# A nanobody against a bacterial DUF4377 protein

The target, a bacterial DUF4377 domain-containing protein: MKSSLLLGALLLAGCAQGPANQVMEVNDQLAHCVGVAPMKCMQVREESSEPWQLFYQQIEGFAFEPGYRYRLEVAVSEVKNPPADGSSLHYQLVRVIEKQPVR

The starting nanobody: DVQLVESGGGVVQPGGSLRLSCVASGYSISDLSMGWYRQAPGKEREKVAHIFEGGIITYADSAKGRFTISRDESKNTVYLQMNSLRPEDTAAYYCRAIDPYTRREYWGQGTLVTVSS

Modelled complex:
């Protein structure tokens, strides 16, 4: 009766899965990029056949380590009151599907 | 605010050709990652062709050799030239744009392509 049922219902009702989840690949090295100022960006892609794209956001809960290629499941949600020149999307790590070393 | 309007769908016989257009407004297409997706009845939406902001183009295996994605920046339009059409190409075709800086996605309402004899 107690925590397990309520916890299960709260998790479903709490919409921990409410924002759209997606899979993205993350390359083994950051790349130089220019947002508001010079910065380093992760390189991401949706499929292995696609070119790497600069990713100007951060993924909450993900600790990037150079030298590893990743496949991640992330939750994507909209940011309330985003900065005028900032991203309107927030990314949160759901899980690391793959983490493979690259020489 | 980006708006995408597709056109050029219709009914065509097998072996025929169609050219789809996606007119963008509110943003220059030279700054967007854009592509074409399709969804046949009872199937999941799938990528057909994509042109990234750096000009690199990718095609699904089912489209290679028959379909060509291109863009005309002066008209702020992305095209999909579809040749040698087959009944299995029957689907609603959607234009997709992604702002590479913010990652926001934009979709058109779609244009229907029917290939039947």
């Amino acid at each position: 009766m107690k925590s397990s049922l309520l916890l299960g219902a709260l998790l479903l009702a709490g919409c921990a899965q409410g924002p759209a989840n997606q899979v993205m690949e993350v390359n083994d090295q950051l790349a130089h990029c220019v947002g508001v100022a010079p910065m380093k960006c992760m390189q991401v892609r949706e499929e292995s056949s696609e070119p790497w794209q600069l990713f100007y956001q951060q993924i909450e809960g993900f600790a990037f380590e150079p030298g590893y290629r990743y496949r991640l499941e992330v939750a994507v949600s909209e940011v309330k009151n985003p900065p005028a020149d900032g991203s309107s999307l927030h990314y949160q790590l759901v899980r690391v599907i793959e983490k493979q070393p690259v020489r | 605010d980006v708006q995408l309007v597709e056109s050029g769908g219709g009914v065509v016989q097998p072996g025929g050709s169609l050219r789809l257009s996606c007119v963008a407004s509110g943003y220059s297409i030279s700054d967007l990652s854009m592509g074409w997706y399709r969804q046949a009845p009872g199937k999941e939406r799938e990528k057909v062709a994509h042109i990234f902001e750096g000009g690199i183009i990718t095609y699904a295996d089912s489209a290679k050799g028959r379909f060509t994605i291109s863009r005309d920046e002066s008209k702020n339009t992305v095209y999909l030239q579809m040749n040698s059409l087959r009944p299995e190409d029957t689907a609603a075709y959607y234009c997709r744009a992604i702002d590479p800086y913010t990652r926001r996605e934009y979709w058109g309402q779609g244009t229907l392509v029917t290939v039947s004899s």

The site combines target strands bearing Q53, F55, E78 and Y91 with loops bearing E46, E50, P51, Y56, Q57 and S87. The binder meets it mainly through CDR2 and CDR3, while its framework K47 forms a salt bridge with target E50. Numbering runs sequentially along each chain, without an antibody scheme.

All structures and binding effects here come from computation, not measurement. Each variant is made from, and compared with, the best design so far, called the baseline. Mutations always refer to the binder.

## CDR2 and the middle of CDR3

Is the E53L variant predicted to bind the target more strongly?

Prediction: No, it appears to bind much more weakly. Binder E53, in CDR2, has no steady target contact, yet with leucine the model cannot place the binder reliably. The contacts do not explain this.

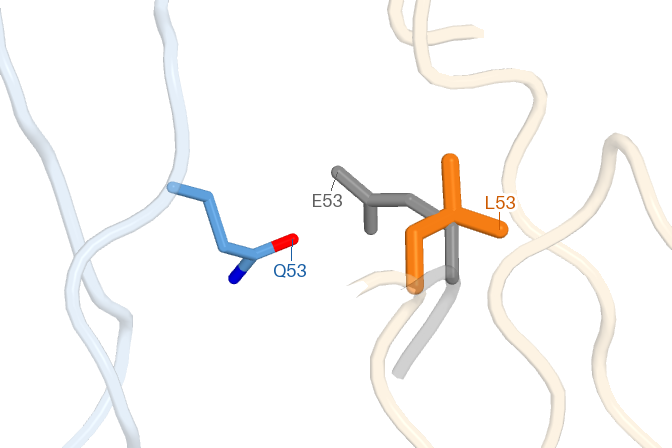
E53L overlaid on the baseline pose near target Q53, with the old side chain gray, the new one orange and target residues blue. Each close-up shows one of several predicted models, with close polar atoms joined by dashes; the text follows the consensus of the predictions, so the two can differ.

In the model, does R103T tighten or loosen the complex?

Prediction: It loosens it greatly, leaving no dependable pose. In CDR3, R103 hydrogen-bonds to target Q53 and lies against F55 and Y91. Threonine is probably too short to span these partners.

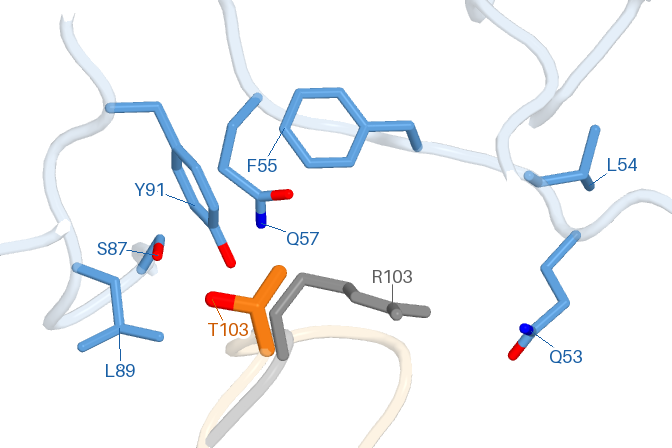
R103T overlaid near target Q53, F55 and Y91.

Does Y101G enhance predicted binding?

Prediction: No, it reduces binding, and the pose becomes uncertain. Y101, in CDR3, rests against target G35 and Y56, and its backbone hydrogen-bonds to Q57. Glycine removes the ring and may make that backbone too flexible.

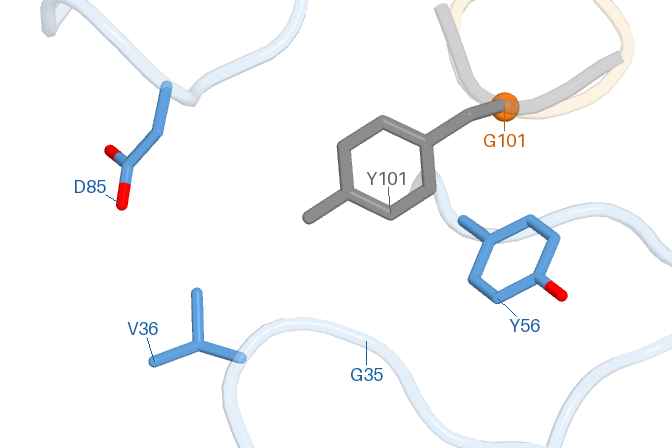
Y101G overlaid near target G35 and Y56.

With F52L and Y101H, is modelled binding tightened or loosened?

Prediction: Much loosened, by the look of it. F52, in CDR2, covers target E50, P51 and Q53. Leucine lacks its flat face, and histidine offers target Y56 a smaller, more polar ring. No clear pose emerges, and either change could be responsible.

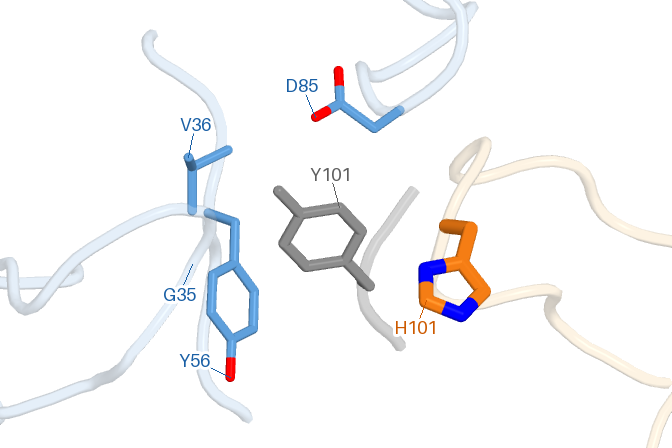
Y101H overlaid near target G35 and Y56.

Do S33A, Y101F and R103L together improve predicted affinity?

Prediction: No, affinity drops sharply and the placement is unreliable. S33, in CDR1, only grazes target Q53, and phenylalanine keeps the ring at 101. Leucine cannot make R103's hydrogen bond to Q53, so it is a plausible, unproven cause.

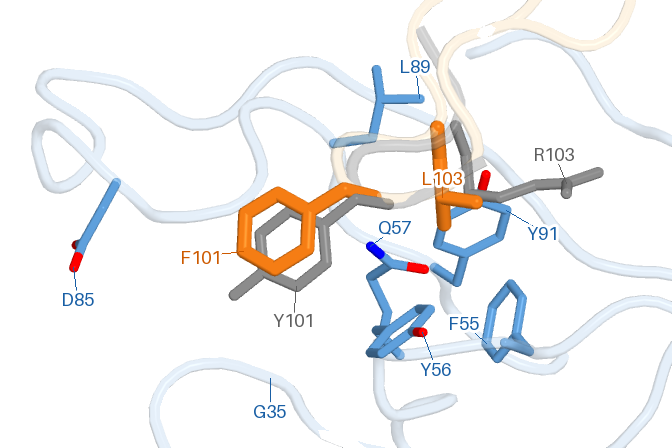
R103L and Y101F overlaid near target F55, Y56 and Y91.

## The base of CDR3 and the CDR2 patch

After R96K, does predicted binding go down?

Prediction: Yes, a long way, with no trustworthy pose. R96, at the base of CDR3, forms a salt bridge with target E46. Lysine keeps the charge, so arginine's reach and forked hydrogen-bonding group may matter too.

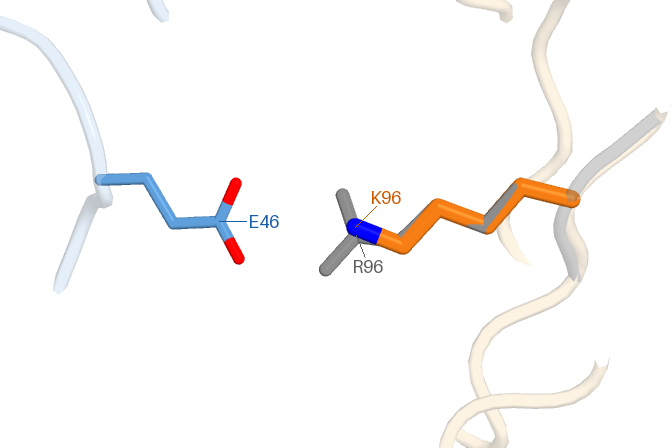
R96K overlaid near target E46.

Is the variant with F52L and T58N predicted to bind more strongly?

Prediction: No, it appears far weaker. The ring over target P51 is removed again, while T58, a CDR2 residue brushing target S49, E50 and P51, becomes more polar. The pose is unresolved, and the two effects cannot be separated.

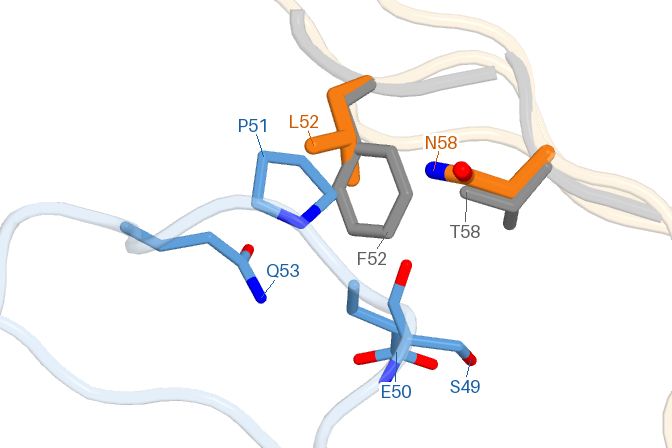
F52L and T58N overlaid near target S49, E50, P51 and Q53.

Does R96F tighten or loosen the modelled complex?

Prediction: It loosens it greatly, and the binder finds no definite position. Phenylalanine cannot pair with target E46. Together with the lysine result, this suggests a specific need for arginine.

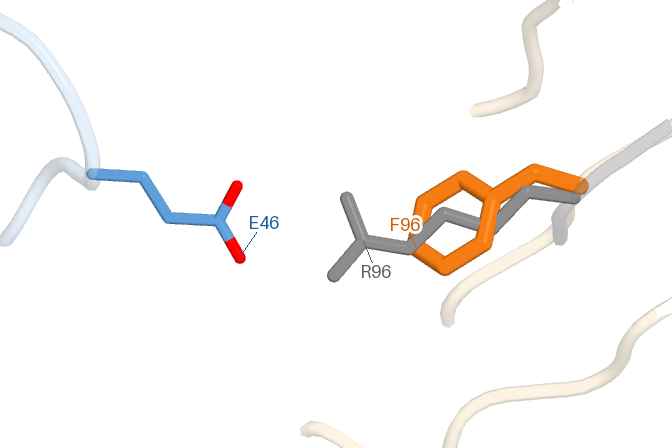
R96F overlaid near target E46.

## Positions 101 and 102 of CDR3

Does Y101W enhance predicted binding?

Prediction: Yes, it enhances binding and becomes the baseline. Tryptophan keeps the contacts with target G35, Y56 and Q57, and its broader ring may pack better. The pose also shifts: binder R104 gains contact with target L89, while binder T102 loses its backbone hydrogen bond to S87.

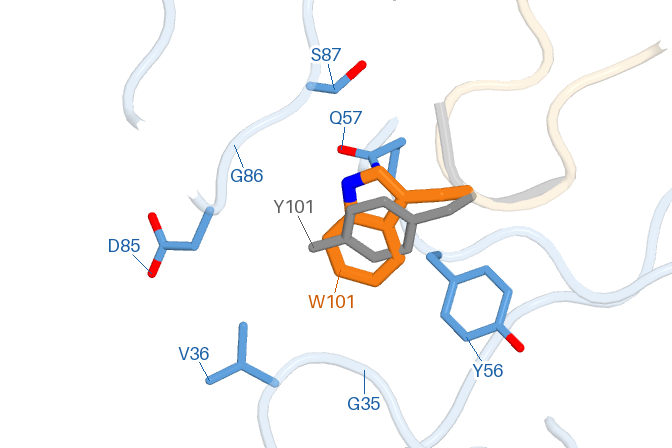
Y101W near target G35, Y56 and Q57, with the old binder laid onto the new pose.

With E53I and T102D, is modelled binding tightened or loosened?

Prediction: Much loosened, it seems, with no settled pose. Binder E53 has no lasting partner, whereas T102 now leans on target S87 and makes a backbone hydrogen bond to Y91. The pair moves a negative charge from CDR2 to this contact point, but neither mutation is isolated.

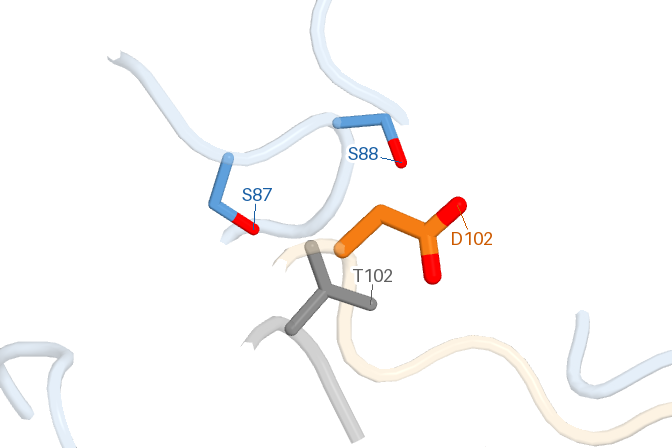
T102D overlaid near target S87 and S88.

Does T102D alone improve predicted affinity?

Prediction: No, affinity drops steeply and the pose is again doubtful. Aspartate trades threonine's methyl and hydroxyl for a charge beside target S87, which this baseline may accommodate poorly. That could suffice to explain the previous variant.

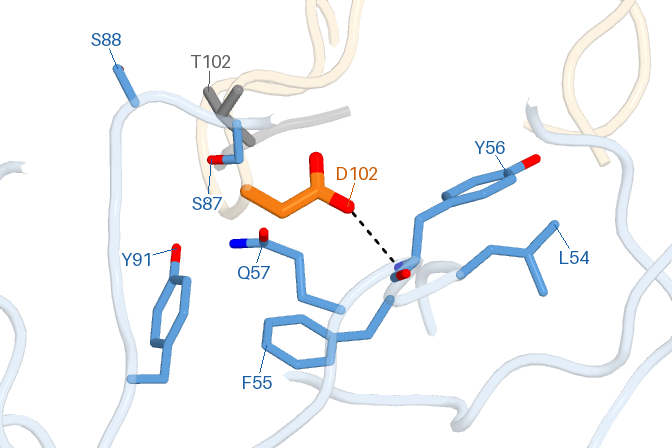
T102D near target S87, S88 and Y91.

## Around binder position 52

After F52L alone, does predicted binding go down?

Prediction: Yes, severely, and no convincing pose remains. Leucine is hydrophobic too, so the target's E50, P51 and Q53 patch probably needs the ring's shape. Aromatic faces often stack well against proline.

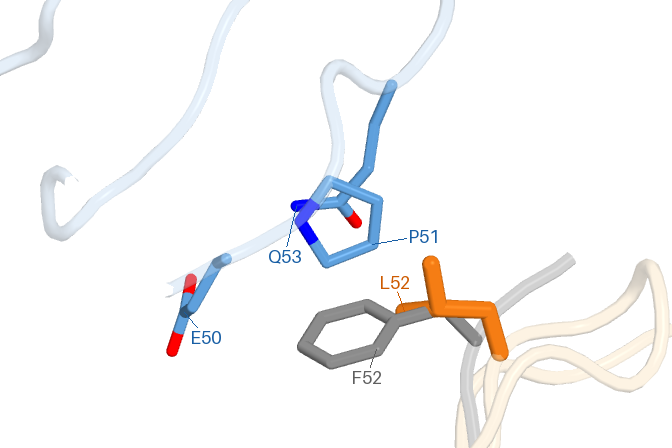
F52L overlaid near target E50, P51 and Q53.

Is the variant with F52V and T58D predicted to bind more strongly?

Prediction: No, it appears much weaker, with an uncertain placement. Valine offers target P51 even less surface than leucine, and aspartate brings a like charge toward target E50. Both may contribute.

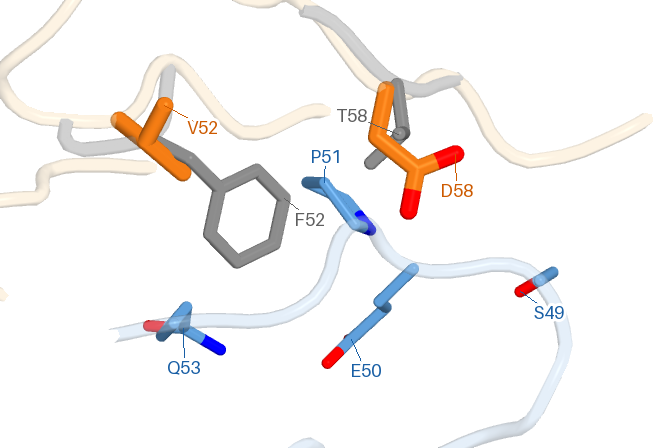
F52V and T58D overlaid near target S49, E50 and P51.

In the model, do F52L and R104Y tighten or loosen the complex?

Prediction: They loosen it greatly, leaving no credible pose. R104, in CDR3, forms a salt bridge with target E78, hydrogen-bonds to S88 and lies against L89. Tyrosine gives up the charge, but F52L is so damaging alone that we learn little about position 104.

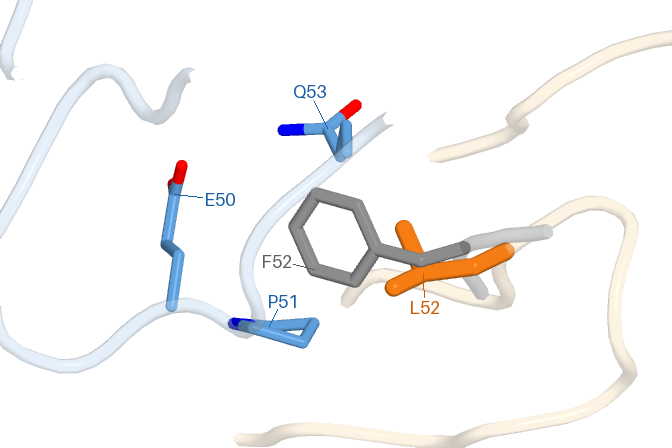
F52L overlaid near target E50, P51 and Q53.

Do F52V and R96A enhance predicted binding?

Prediction: No, they reduce it sharply, and the pose is indeterminate. The variant removes both the ring over target P51 and the charge facing E46, at two positions already found sensitive.

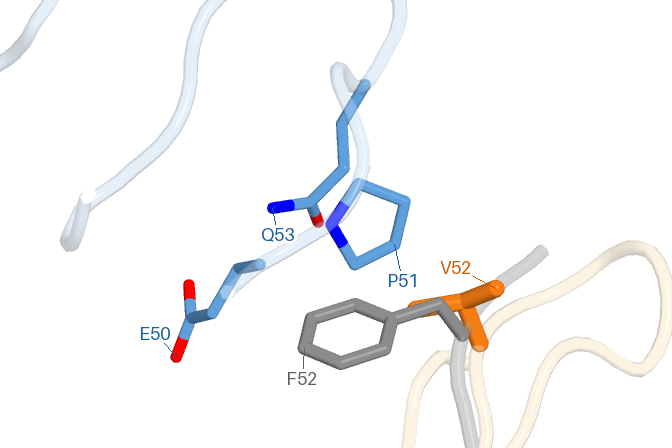
F52V overlaid near target E50, P51 and Q53.

With F52D, T102W and R104K, is modelled binding tightened or loosened?

Prediction: Much loosened, apparently, with no reliable placement. Aspartate replaces the ring beside acidic target E50, tryptophan may crowd S87, and lysine shortens the reach toward E78. Their shares of the loss are unknown.

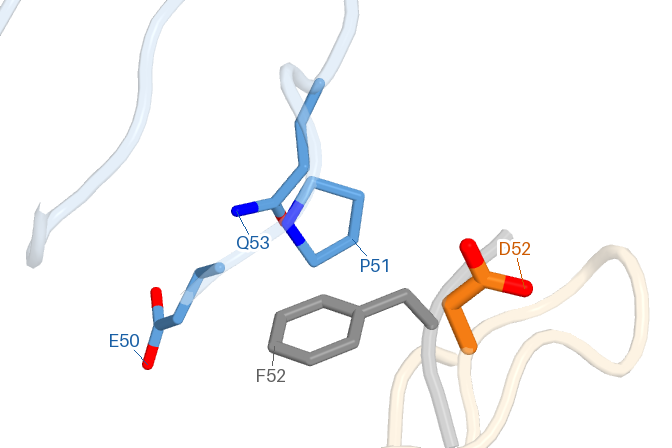
F52D overlaid near target E50, P51 and Q53.

## Side chains across CDR3 and CDR2

Do W101Y, T102D and E105Q together improve predicted affinity?

Prediction: Yes, affinity improves, and all three enter the baseline. The pose shifts. Y101 keeps its contacts with target Y56 and Q57 but not G35, and D102 keeps the backbone bond to Y91 but leaves S87. In CDR3, E105 skims target Q17, whereas Q105 skims Q22.

Why might T102D be tolerated now? In the starting design E105 lies near acidic target E46, so neutralizing it may ease repulsion and offset the added charge. The restored tyrosine may matter too, and no variant separates these explanations.

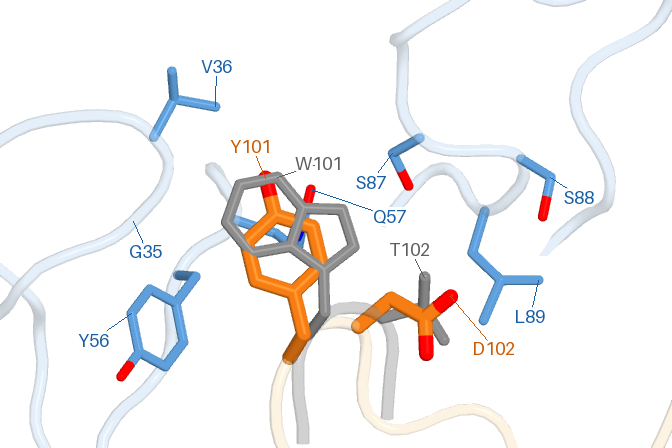
W101Y and T102D near target Y56, Q57, S87 and S88.

After F52L and Y101K, does predicted binding go down?

Prediction: Yes, very markedly, without a dependable pose. The rings facing target P51 and Y56 both disappear, and flexible, charged lysine is probably a poor substitute for tyrosine.

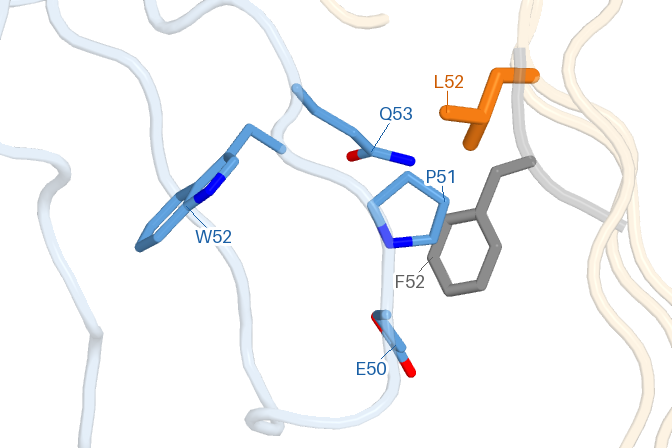
F52L near target E50, P51 and Q53.

Is the variant with E53I and T58V predicted to bind more strongly?

Prediction: Yes, it appears stronger, and both mutations are kept. Binder I53 gains a backbone hydrogen bond to target Q53, and V58 rests on S49, which threonine only brushed. Since the new bond uses the backbone, isoleucine may help by positioning CDR2. Neither mutation earns sole credit, and the earlier E53L loss warns that hydrophobicity at 53 is not enough.

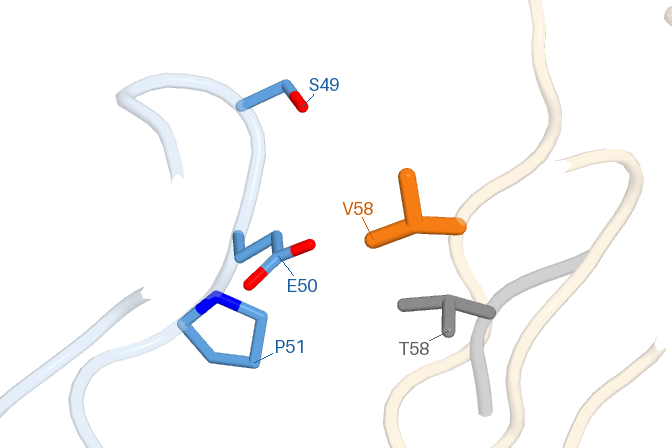
T58V near target S49, E50 and P51.

## The whole interface

The best design overall carries E53I, T58V, T102D and E105Q: DVQLVESGGGVVQPGGSLRLSCVASGYSISDLSMGWYRQAPGKEREKVAHIFIGGIIVYADSAKGRFTISRDESKNTVYLQMNSLRPEDTAAYYCRAIDPYDRRQYWGQGTLVTVSS

Its predicted binding is far better than the starting design's, and its interface is modelled with confidence.

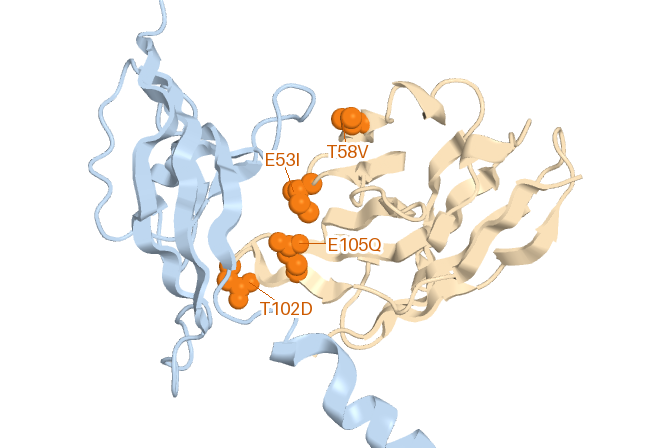
The final complex, with the target pale blue, the binder pale orange and side chains differing from the start as orange spheres.

What does this target want? The predictions favor positive side chains facing its glutamates: binder K47 with target E47 and E50, R96 with E46, and R104 with E78. The evidence is firmest for arginine at 96, since K47 is never varied and R104 changes only in combinations.

They also favor phenylalanine at binder position 52 over target P51, a large aromatic at 101 against Y56, and the long R103, which ends up against V44 and F55. Around these anchors, the favored binder pairs I53 with V58 and combines D102, now hydrogen-bonded to target S88, with Y101 and neutral Q105.

The predictions argue against removing either ring, replacing R96 even with lysine, or shortening R103. They also caution against carrying a mutation between backgrounds unchecked: T102D is costly alone yet belongs to the best combination.